Student: A lone histidine sits in a loop at this site, alongside a strand and a helix rich in hydrophobic side chains. What protein is it?

Tutor: It is listed as Norphogenetic protein, from Escherichia coli, and our sequence may be just one domain. All the structures and outcomes here are model predictions, untested by experiment.

Student: The target reads: MVAEGQKKVYPDLSIDLACGGYHGMRIEMKHGRNRLTPEQLVWMTRLTEAGYYCFEARSAAEAIKAITEYVCLD

The starting design, a 71-residue minibinder with three helices, reads: RSPKFSKEDREALEKAREAAEKNKEAFKKALDQILKSAEEMEKEEDEEQVEVAKFLKEFAELMKEWIEEQQ

Here is the predicted structure of the unmutated complex.
């Protein structure tokens, strides 16, 4: 059961910089065994369809690597 | 009270510094957005999210300082 007080369904990190043909990046932070909720998946899909690079990161280091690679896209 | 940065984290940081020199302004904007997002994550009661937020803030602040020093 998701904690009753958790209302966030859109990604934790937002990068509003156009790189590699994308309008920006959206990153959802998951830890350990957690998976995207149905609501988070809907939001990630909508963002992907809107031209954002969506990434699911399981650690801060993983998120940093993804952002670094994203910014290096032309 | 362990350092948050592992050797793999330092290698990623070094590669980020080299890549960011090509897109310095874009990378600086990304770091500001990371900081803003991390401040929101720090307000959460979830301890794991708070720890992730602190790591992201440290990373972003170090990278911003490094970029400023390269000018």
């Amino acid at each position: 059961m998701v904690a009753e007080g958790q209302k966030k369904v859109y990604p934790d990190l937002s990068i509003d910089l156009a790189c590699g043909g994308y309008h920006g990046m959206r990153i959802e932070m998951k830890h350990g065994r957690n998976r995207l909720t149905p609501e988070q998946l809907v939001w990630m899909t909508r963002l992907t369809e809107a031209g954002y690079y969506c990434f699911e990161a399981r650690s801060a280091a993983e998120a940093i690597k993804a952002i670094t690679e994203y910014v290096c896209l032309d | 009270r362990s350092p948050k940065f592992s050797k793999e984290d330092r290698e990623a940081l070094e590669k980020a510094r080299e890549a960011a020199e090509k897109n310095k302004e874009a990378f600086k904007k990304a770091l500001d957005q990371i900081l803003k997002s991390a401040e929101e994550m720090e307000k959460e009661e979830d301890e794991e999210q708070v720890e992730v937020a602190k790591f992201l803030k440290e990373f972003a602040e170090l990278m911003k300082e490094w970029i400023e020093e390269q000018q």

Each round makes substitutions in the binder and is compared with the parent, the best design so far. What verdict would you give threonine in place of Glu44 with serine in place of Glu48?

Tutor: Neutral; predicted binding is flat, so the parent stays. Loop residue Glu44 forms a salt bridge with the target's Lys8 but also lies near its like-charged Asp12, so losing both may cancel out. In helix 3, Ser48 still touches that histidine, the target's His31, without Glu48's hydrogen bond. The binder's Lys15 gains a salt bridge to the target's Glu69.

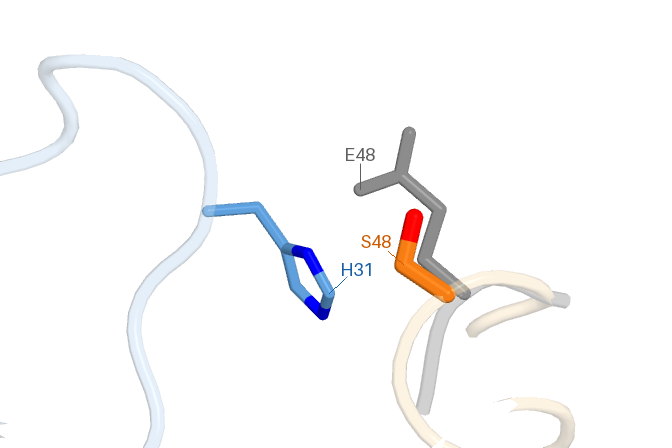
Serine in place of Glu48 beside His31, with the old side chain gray, the new one orange and the target's residues blue. Throughout, dashed lines are the polar contacts of just the one model drawn; the text follows the consensus of the predictions, so the two can differ.

Student: Does serine in place of Ala12, with glutamate in place of Ala16, leave affinity intact?

Tutor: No, predicted affinity drops sharply. In helix 1, Ala12 rests against the target's Lys65 and Ala16 grazes its Thr68. The variant cannot be placed reliably, so I can only infer that this face tolerates added polarity poorly.

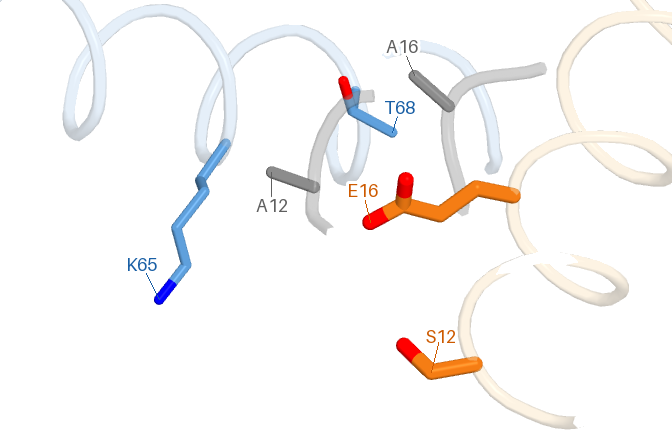
Glutamate in place of Ala16 and serine in place of Ala12, laid onto the parent's pose near the target's Lys65 and Thr68.

Student: Should we avoid combining glycine in place of Ala16, tryptophan in place of Phe27 and leucine in place of Glu44?

Tutor: Yes, predicted binding drops, and no dependable pose emerges. Glycine may loosen helix 1, tryptophan may crowd the spot where Phe27 meets the target's Val71, and leucine cannot keep Glu44's salt bridge. Their effects can't be separated.

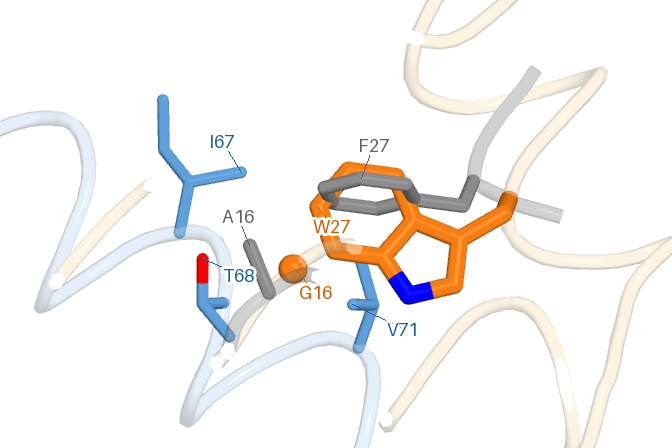
Tryptophan in place of Phe27 and glycine in place of Ala16, with the target's Ile67, Thr68 and Val71.

Student: Can phenylalanine in place of Ala16 be regarded as beneficial?

Tutor: Yes, the predicted benefit is large, and this becomes the parent. Where alanine only brushes the target's Thr68, the ring reaches its Ile64, probably burying hydrophobic surface that a methyl group leaves open. Elsewhere, the binder's Met41 gains contact with the target's Asp12, and Gln49 a hydrogen bond to its His31.

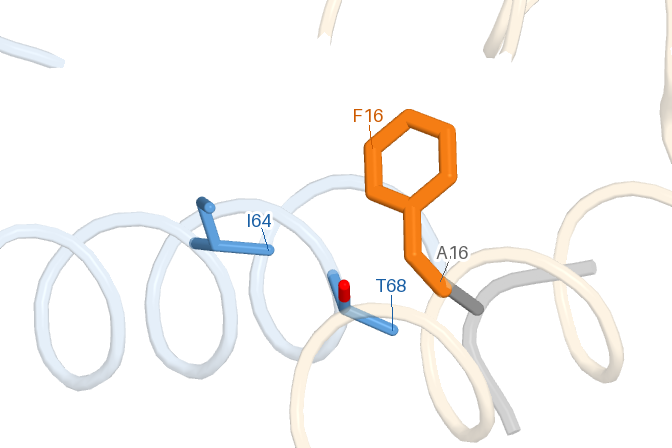
Phenylalanine in place of Ala16, with the target's Ile64 and Thr68.

Student: How does a variant with tyrosine in place of Ala19, methionine in place of Gln33 and tryptophan in place of Ser37 compare?

Tutor: It is predicted to bind far more weakly, with no reliable placement. In the parent's helix 2, Gln33 and Ser37 hydrogen-bond to the target's backbone at Asp16 and Ser14, while Ala19 in helix 1 skims its Thr68 and Cys72. Lost polar bonds, added bulk or both could be responsible.

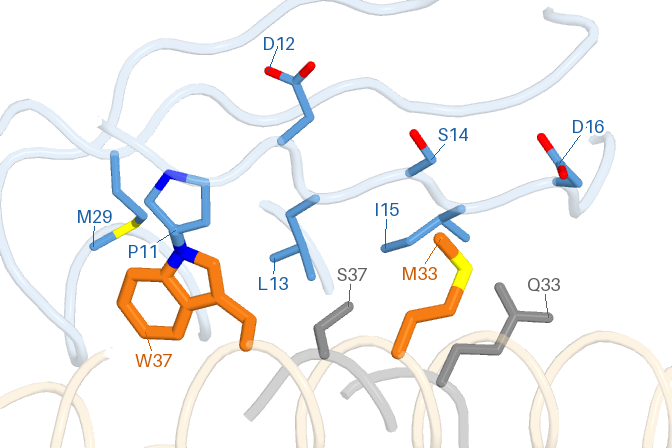
Tryptophan in place of Ser37 and methionine in place of Gln33, beside the target's stretch from Pro11 to Asp16.

Student: Is it correct that asparagine in place of Asp9, leucine in place of Phe27 and tyrosine in place of Gln49 together outperform the parent?

Tutor: Incorrect; they underperform badly in the prediction. Position 9 remains marginal. Leu27 keeps the target's Val71 but trades its Thr68 for Leu17, and Tyr49 keeps a hydrogen bond to its Asp12 but loses the one to His31. The binder shifts, with Glu11 losing its salt bridge to the target's Lys65 and Ala12 leaving its Ala61 and Ile64.

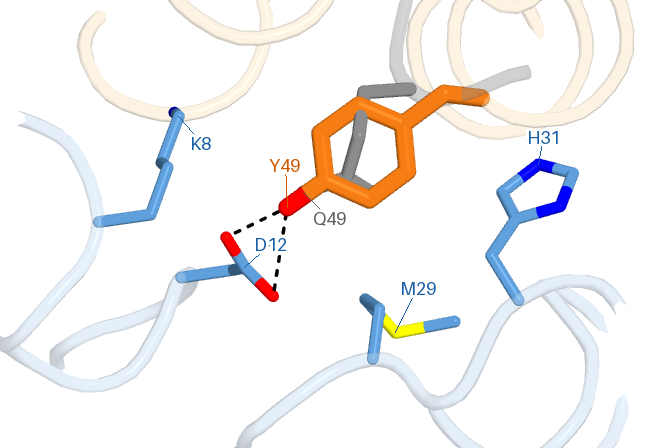
Tyrosine in place of Gln49, with the target's Asp12, Met29 and His31.

Student: What is your verdict on tyrosine in place of Asn23?

Tutor: Unfavourable; predicted binding goes down. This loop asparagine has no consistent partner in the parent, whereas tyrosine leans on the target's Cys72. That added contact doesn't explain the loss.

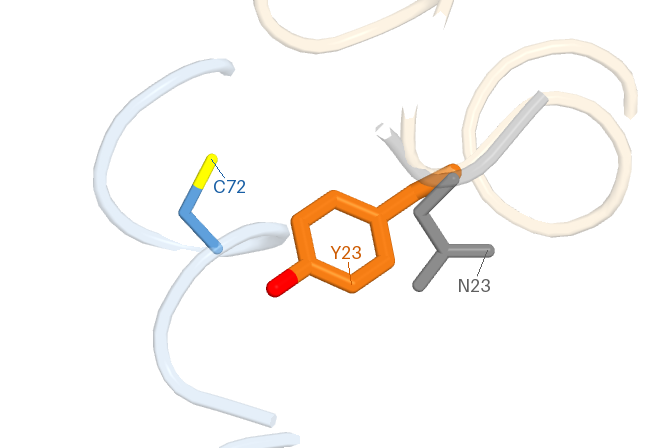
Tyrosine in place of Asn23, beside the target's Cys72.

Student: Does affinity survive leucine in place of Glu11?

Tutor: Yes, predicted affinity is intact, though the parent stays. The salt bridge to the target's Lys65 goes, as does Ala12's contact with that lysine, and leucine finds no lasting partner. The charge pair seems to contribute little, perhaps because water competes for it.

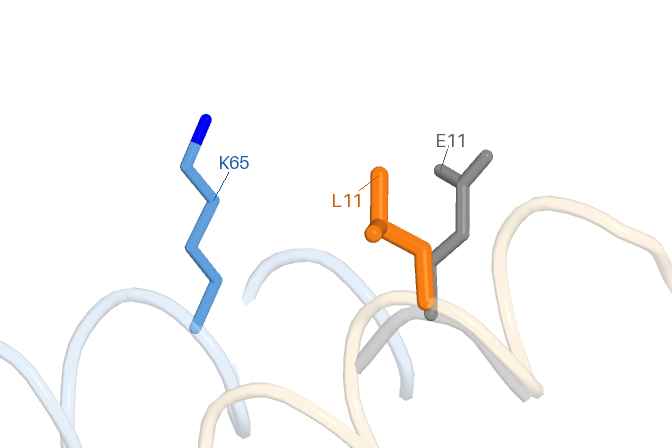
Leucine in place of Glu11, near the target's Lys65.

Student: Should lysine in place of Met41, with tryptophan in place of Gln49, be avoided?

Tutor: Yes, binding is expected to drop. Met41, in helix 2, lies against the target's Asp12 and Leu13; lysine forms a salt bridge with the former but leaves the latter. Trp49 meets the target's Met29, giving up the hydrogen bonds to its Asp12 and His31. Glu44's salt bridge also goes, and Val52 moves from the target's Met29 to its Ala60.

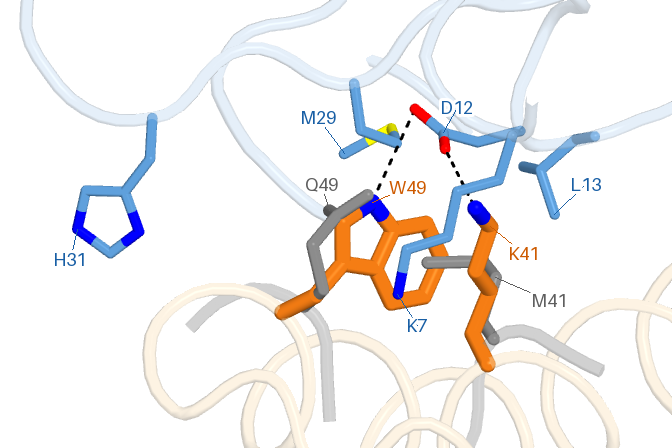
Tryptophan in place of Gln49 and lysine in place of Met41, with the target's Asp12, Leu13, Met29 and His31.

Student: Is glutamine in place of Met41 beneficial?

Tutor: No, it is predicted to be detrimental. Glutamine hydrogen-bonds to the backbone of the target's Asp12 but loses its Leu13, while Glu44's salt bridge and Gln49's bond to the target's His31 disappear. A polar tip seems a poor exchange for hydrophobic contact here.

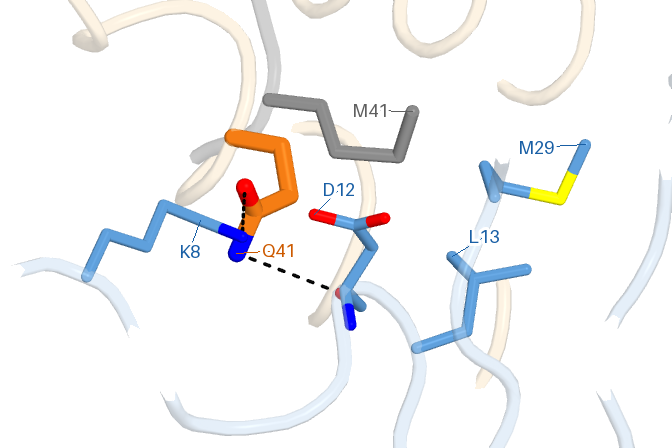
Glutamine in place of Met41, with the target's Asp12 and Leu13.

Student: Describe binding with asparagine in place of Lys15, methionine in place of Phe16 and tyrosine in place of Phe55.

Tutor: It is modelled as weaker than the parent's. Position 15 still only grazes the target's Thr68, and position 55 still meets its Ala60. Met16, however, lies against the target's Thr68 instead of Ile64. Losing the ring's contact is a plausible cause, though not isolated here.

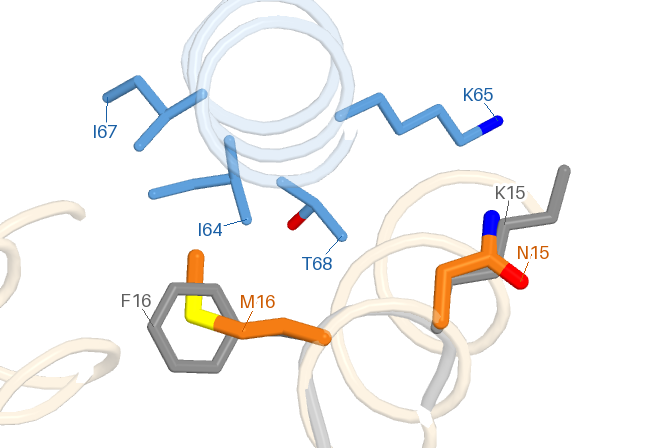
Methionine in place of Phe16 and asparagine in place of Lys15, with the target's Ile64 and Thr68.

Student: Would it be correct to say isoleucine in place of Met41 outperforms the parent?

Tutor: No; it is predicted to underperform. Isoleucine keeps the target's Asp12 but, like lysine and glutamine, misses its Leu13. Being hydrophobic appears insufficient, and methionine's long, unbranched shape may matter too.

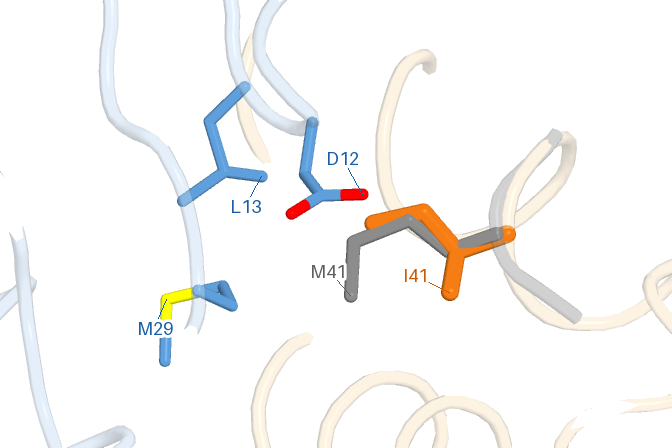
Isoleucine in place of Met41, with the target's Asp12, Leu13 and Met29.

Student: And the verdict on methionine in place of Phe27?

Tutor: Unfavourable; computed binding falls. Both side chains touch the target's Thr68 and Val71, so the contacts don't explain it. A rigid ring may fill the space better than a flexible chain.

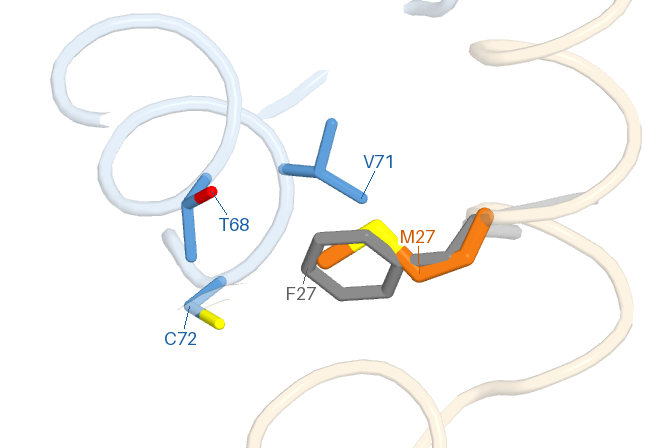
Methionine in place of Phe27, with the target's Thr68, Val71 and Cys72.

Student: Do glutamate in place of Lys15, asparagine in place of Gln33 and aspartate in place of Ser37 leave affinity intact?

Tutor: Predicted affinity actually increases, and all three enter the parent. Asn33 and Asp37 keep the hydrogen bonds to the target's backbone at Asp16 and Ser14, along with contacts to its Ile15 and Leu13. Ala30 gains contact with the target's Ile15, and Glu15 lightly touches its Lys65 as well as Thr68. A closer fit along the strand or better charge matching could help, but no single substitution can take the credit.

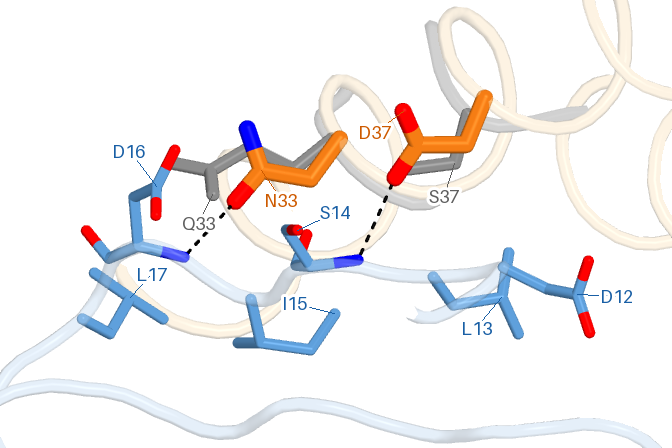
Asparagine in place of Gln33 and aspartate in place of Ser37, along the target's Asp12 to Leu17.

Student: Should arginine in place of Ala26 be avoided?

Tutor: Not necessarily; it's predicted to be neutral, so the parent stands. Alanine, in helix 2, hardly reaches the target's Leu17 and Val71. Arginine lies along that leucine, hydrogen-bonds to the backbone of the target's Ala18 and pairs with its Asp74. The cost of immobilizing and dehydrating a long, charged side chain may offset those gains.

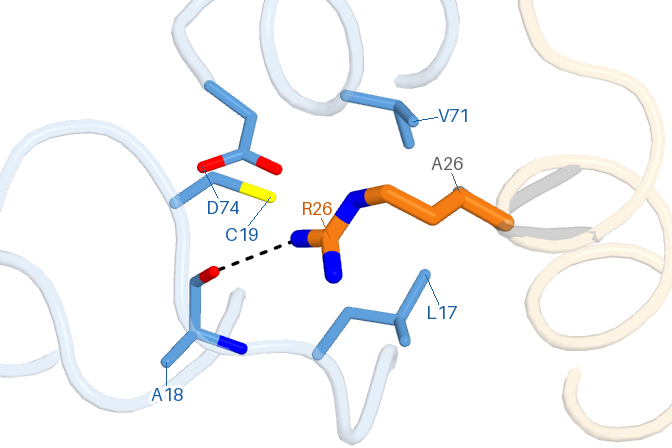
Arginine in place of Ala26, with the target's Leu17, Ala18 and Asp74.

Student: Is arginine in place of Ala26 beneficial alongside methionine in place of Phe27 and threonine in place of Gln49?

Tutor: No, the set is detrimental in the prediction. Arg26 now bonds only to the backbone of the target's Val71, and Met27 keeps the ring's partners. Thr49 holds a hydrogen bond to the target's His31 but not its Asp12. Met27 is unfavourable alone in an earlier parent, so it may contribute.

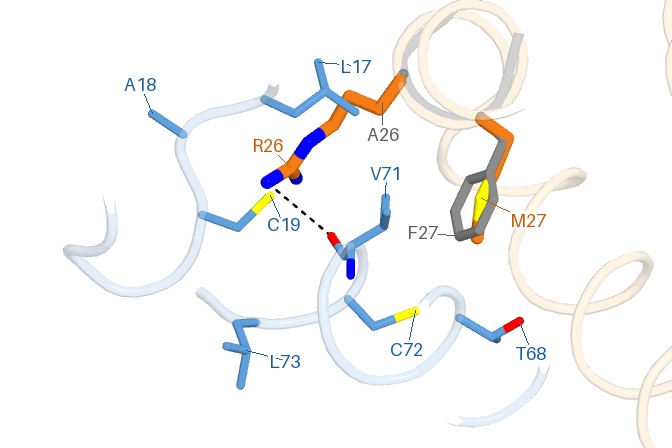
Arginine in place of Ala26 and methionine in place of Phe27, with the target's Leu17, Thr68 and Val71.

Student: How does the variant with threonine in place of Val52 and isoleucine in place of Phe55 bind?

Tutor: More tightly, the model predicts, so it becomes the parent. Thr52 keeps valine's contacts with the target's Met29 and His31 and adds its Ala60. Ile55 stays on that alanine but no longer reaches the target's Ile64, and Glu8 leaves its Ala61. Less bulk may let helix 3 settle better, though either substitution could be responsible.

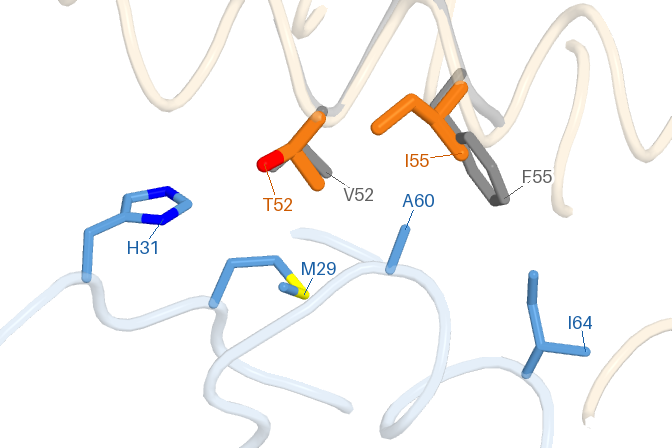
Threonine in place of Val52 and isoleucine in place of Phe55, with the target's Met29, His31, Ala60 and Ile64.

Student: Is it correct that histidine in place of Phe16, with glutamate in place of Asp37, outperforms the parent?

Tutor: Incorrect; predicted binding is far weaker, and the pose is uncertain. Histidine would bring a polar ring to the target's Ile64, and glutamate may be too long for Asp37's hydrogen bond to the backbone of its Ser14. Either could be costly.

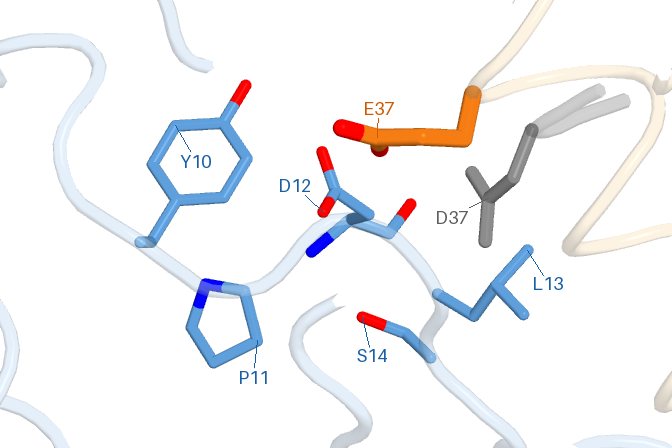
Glutamate in place of Asp37, laid onto the parent's pose near the target's Leu13 and Ser14.

Student: What verdict does serine in place of Glu48 get by itself?

Tutor: Neutral; predicted binding is unchanged and the parent is kept. Both residues touch the target's His31, suggesting that neither glutamate's length nor its charge matters much here.

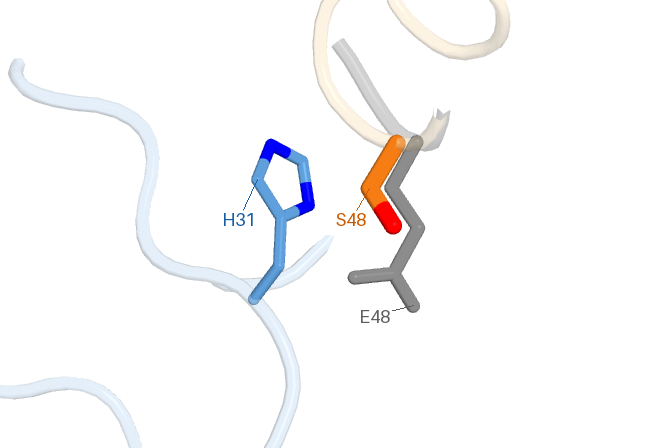
Serine in place of Glu48, beside the target's His31.

Student: Which design is best overall?

Tutor: The one carrying Glu15, Phe16, Asn33, Asp37, Thr52 and Ile55. It is predicted to bind far better than the start, with a confidently modelled interface.

Its sequence is: RSPKFSKEDREALEEFREAAEKNKEAFKKALDNILKDAEEMEKEEDEEQVETAKILKEFAELMKEWIEEQQ

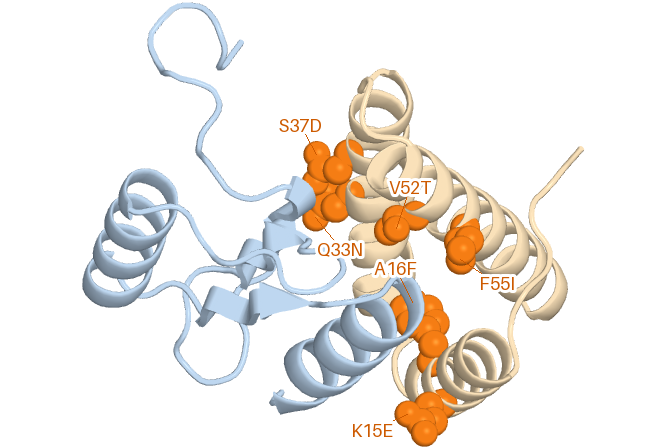
The whole final complex, with the target pale blue, the binder pale orange and side chains that differ from the start as orange spheres.

Student: So what does this target want from a binder?

Tutor: The predictions favor hydrophobic cover for its helix: phenylalanine at binder position 16 against Ile64, and at 27 against Thr68 and Val71. Ala12, Ile34, Leu56 and Phe59 complete that cover, though none is varied alone. Along the target's strand, they favor methionine at 41 to reach Leu13, and short polar side chains at 33 and 37 that bond to the backbone, adopted together with Glu15. Near the target's His31 and Ala60, they favor Gln49's hydrogen bonds and the compact pairing of Thr52 with Ile55.

Salt bridges from positions 11 and 26 make little predicted difference, as does serine at 48. The predictions argue against tyrosine at 23, methionine at 27, and glutamine or isoleucine at 41. More tentatively, since these occur only in combinations, they argue against polar or flexible residues at 16 and large aromatics at 19, 37 and 49.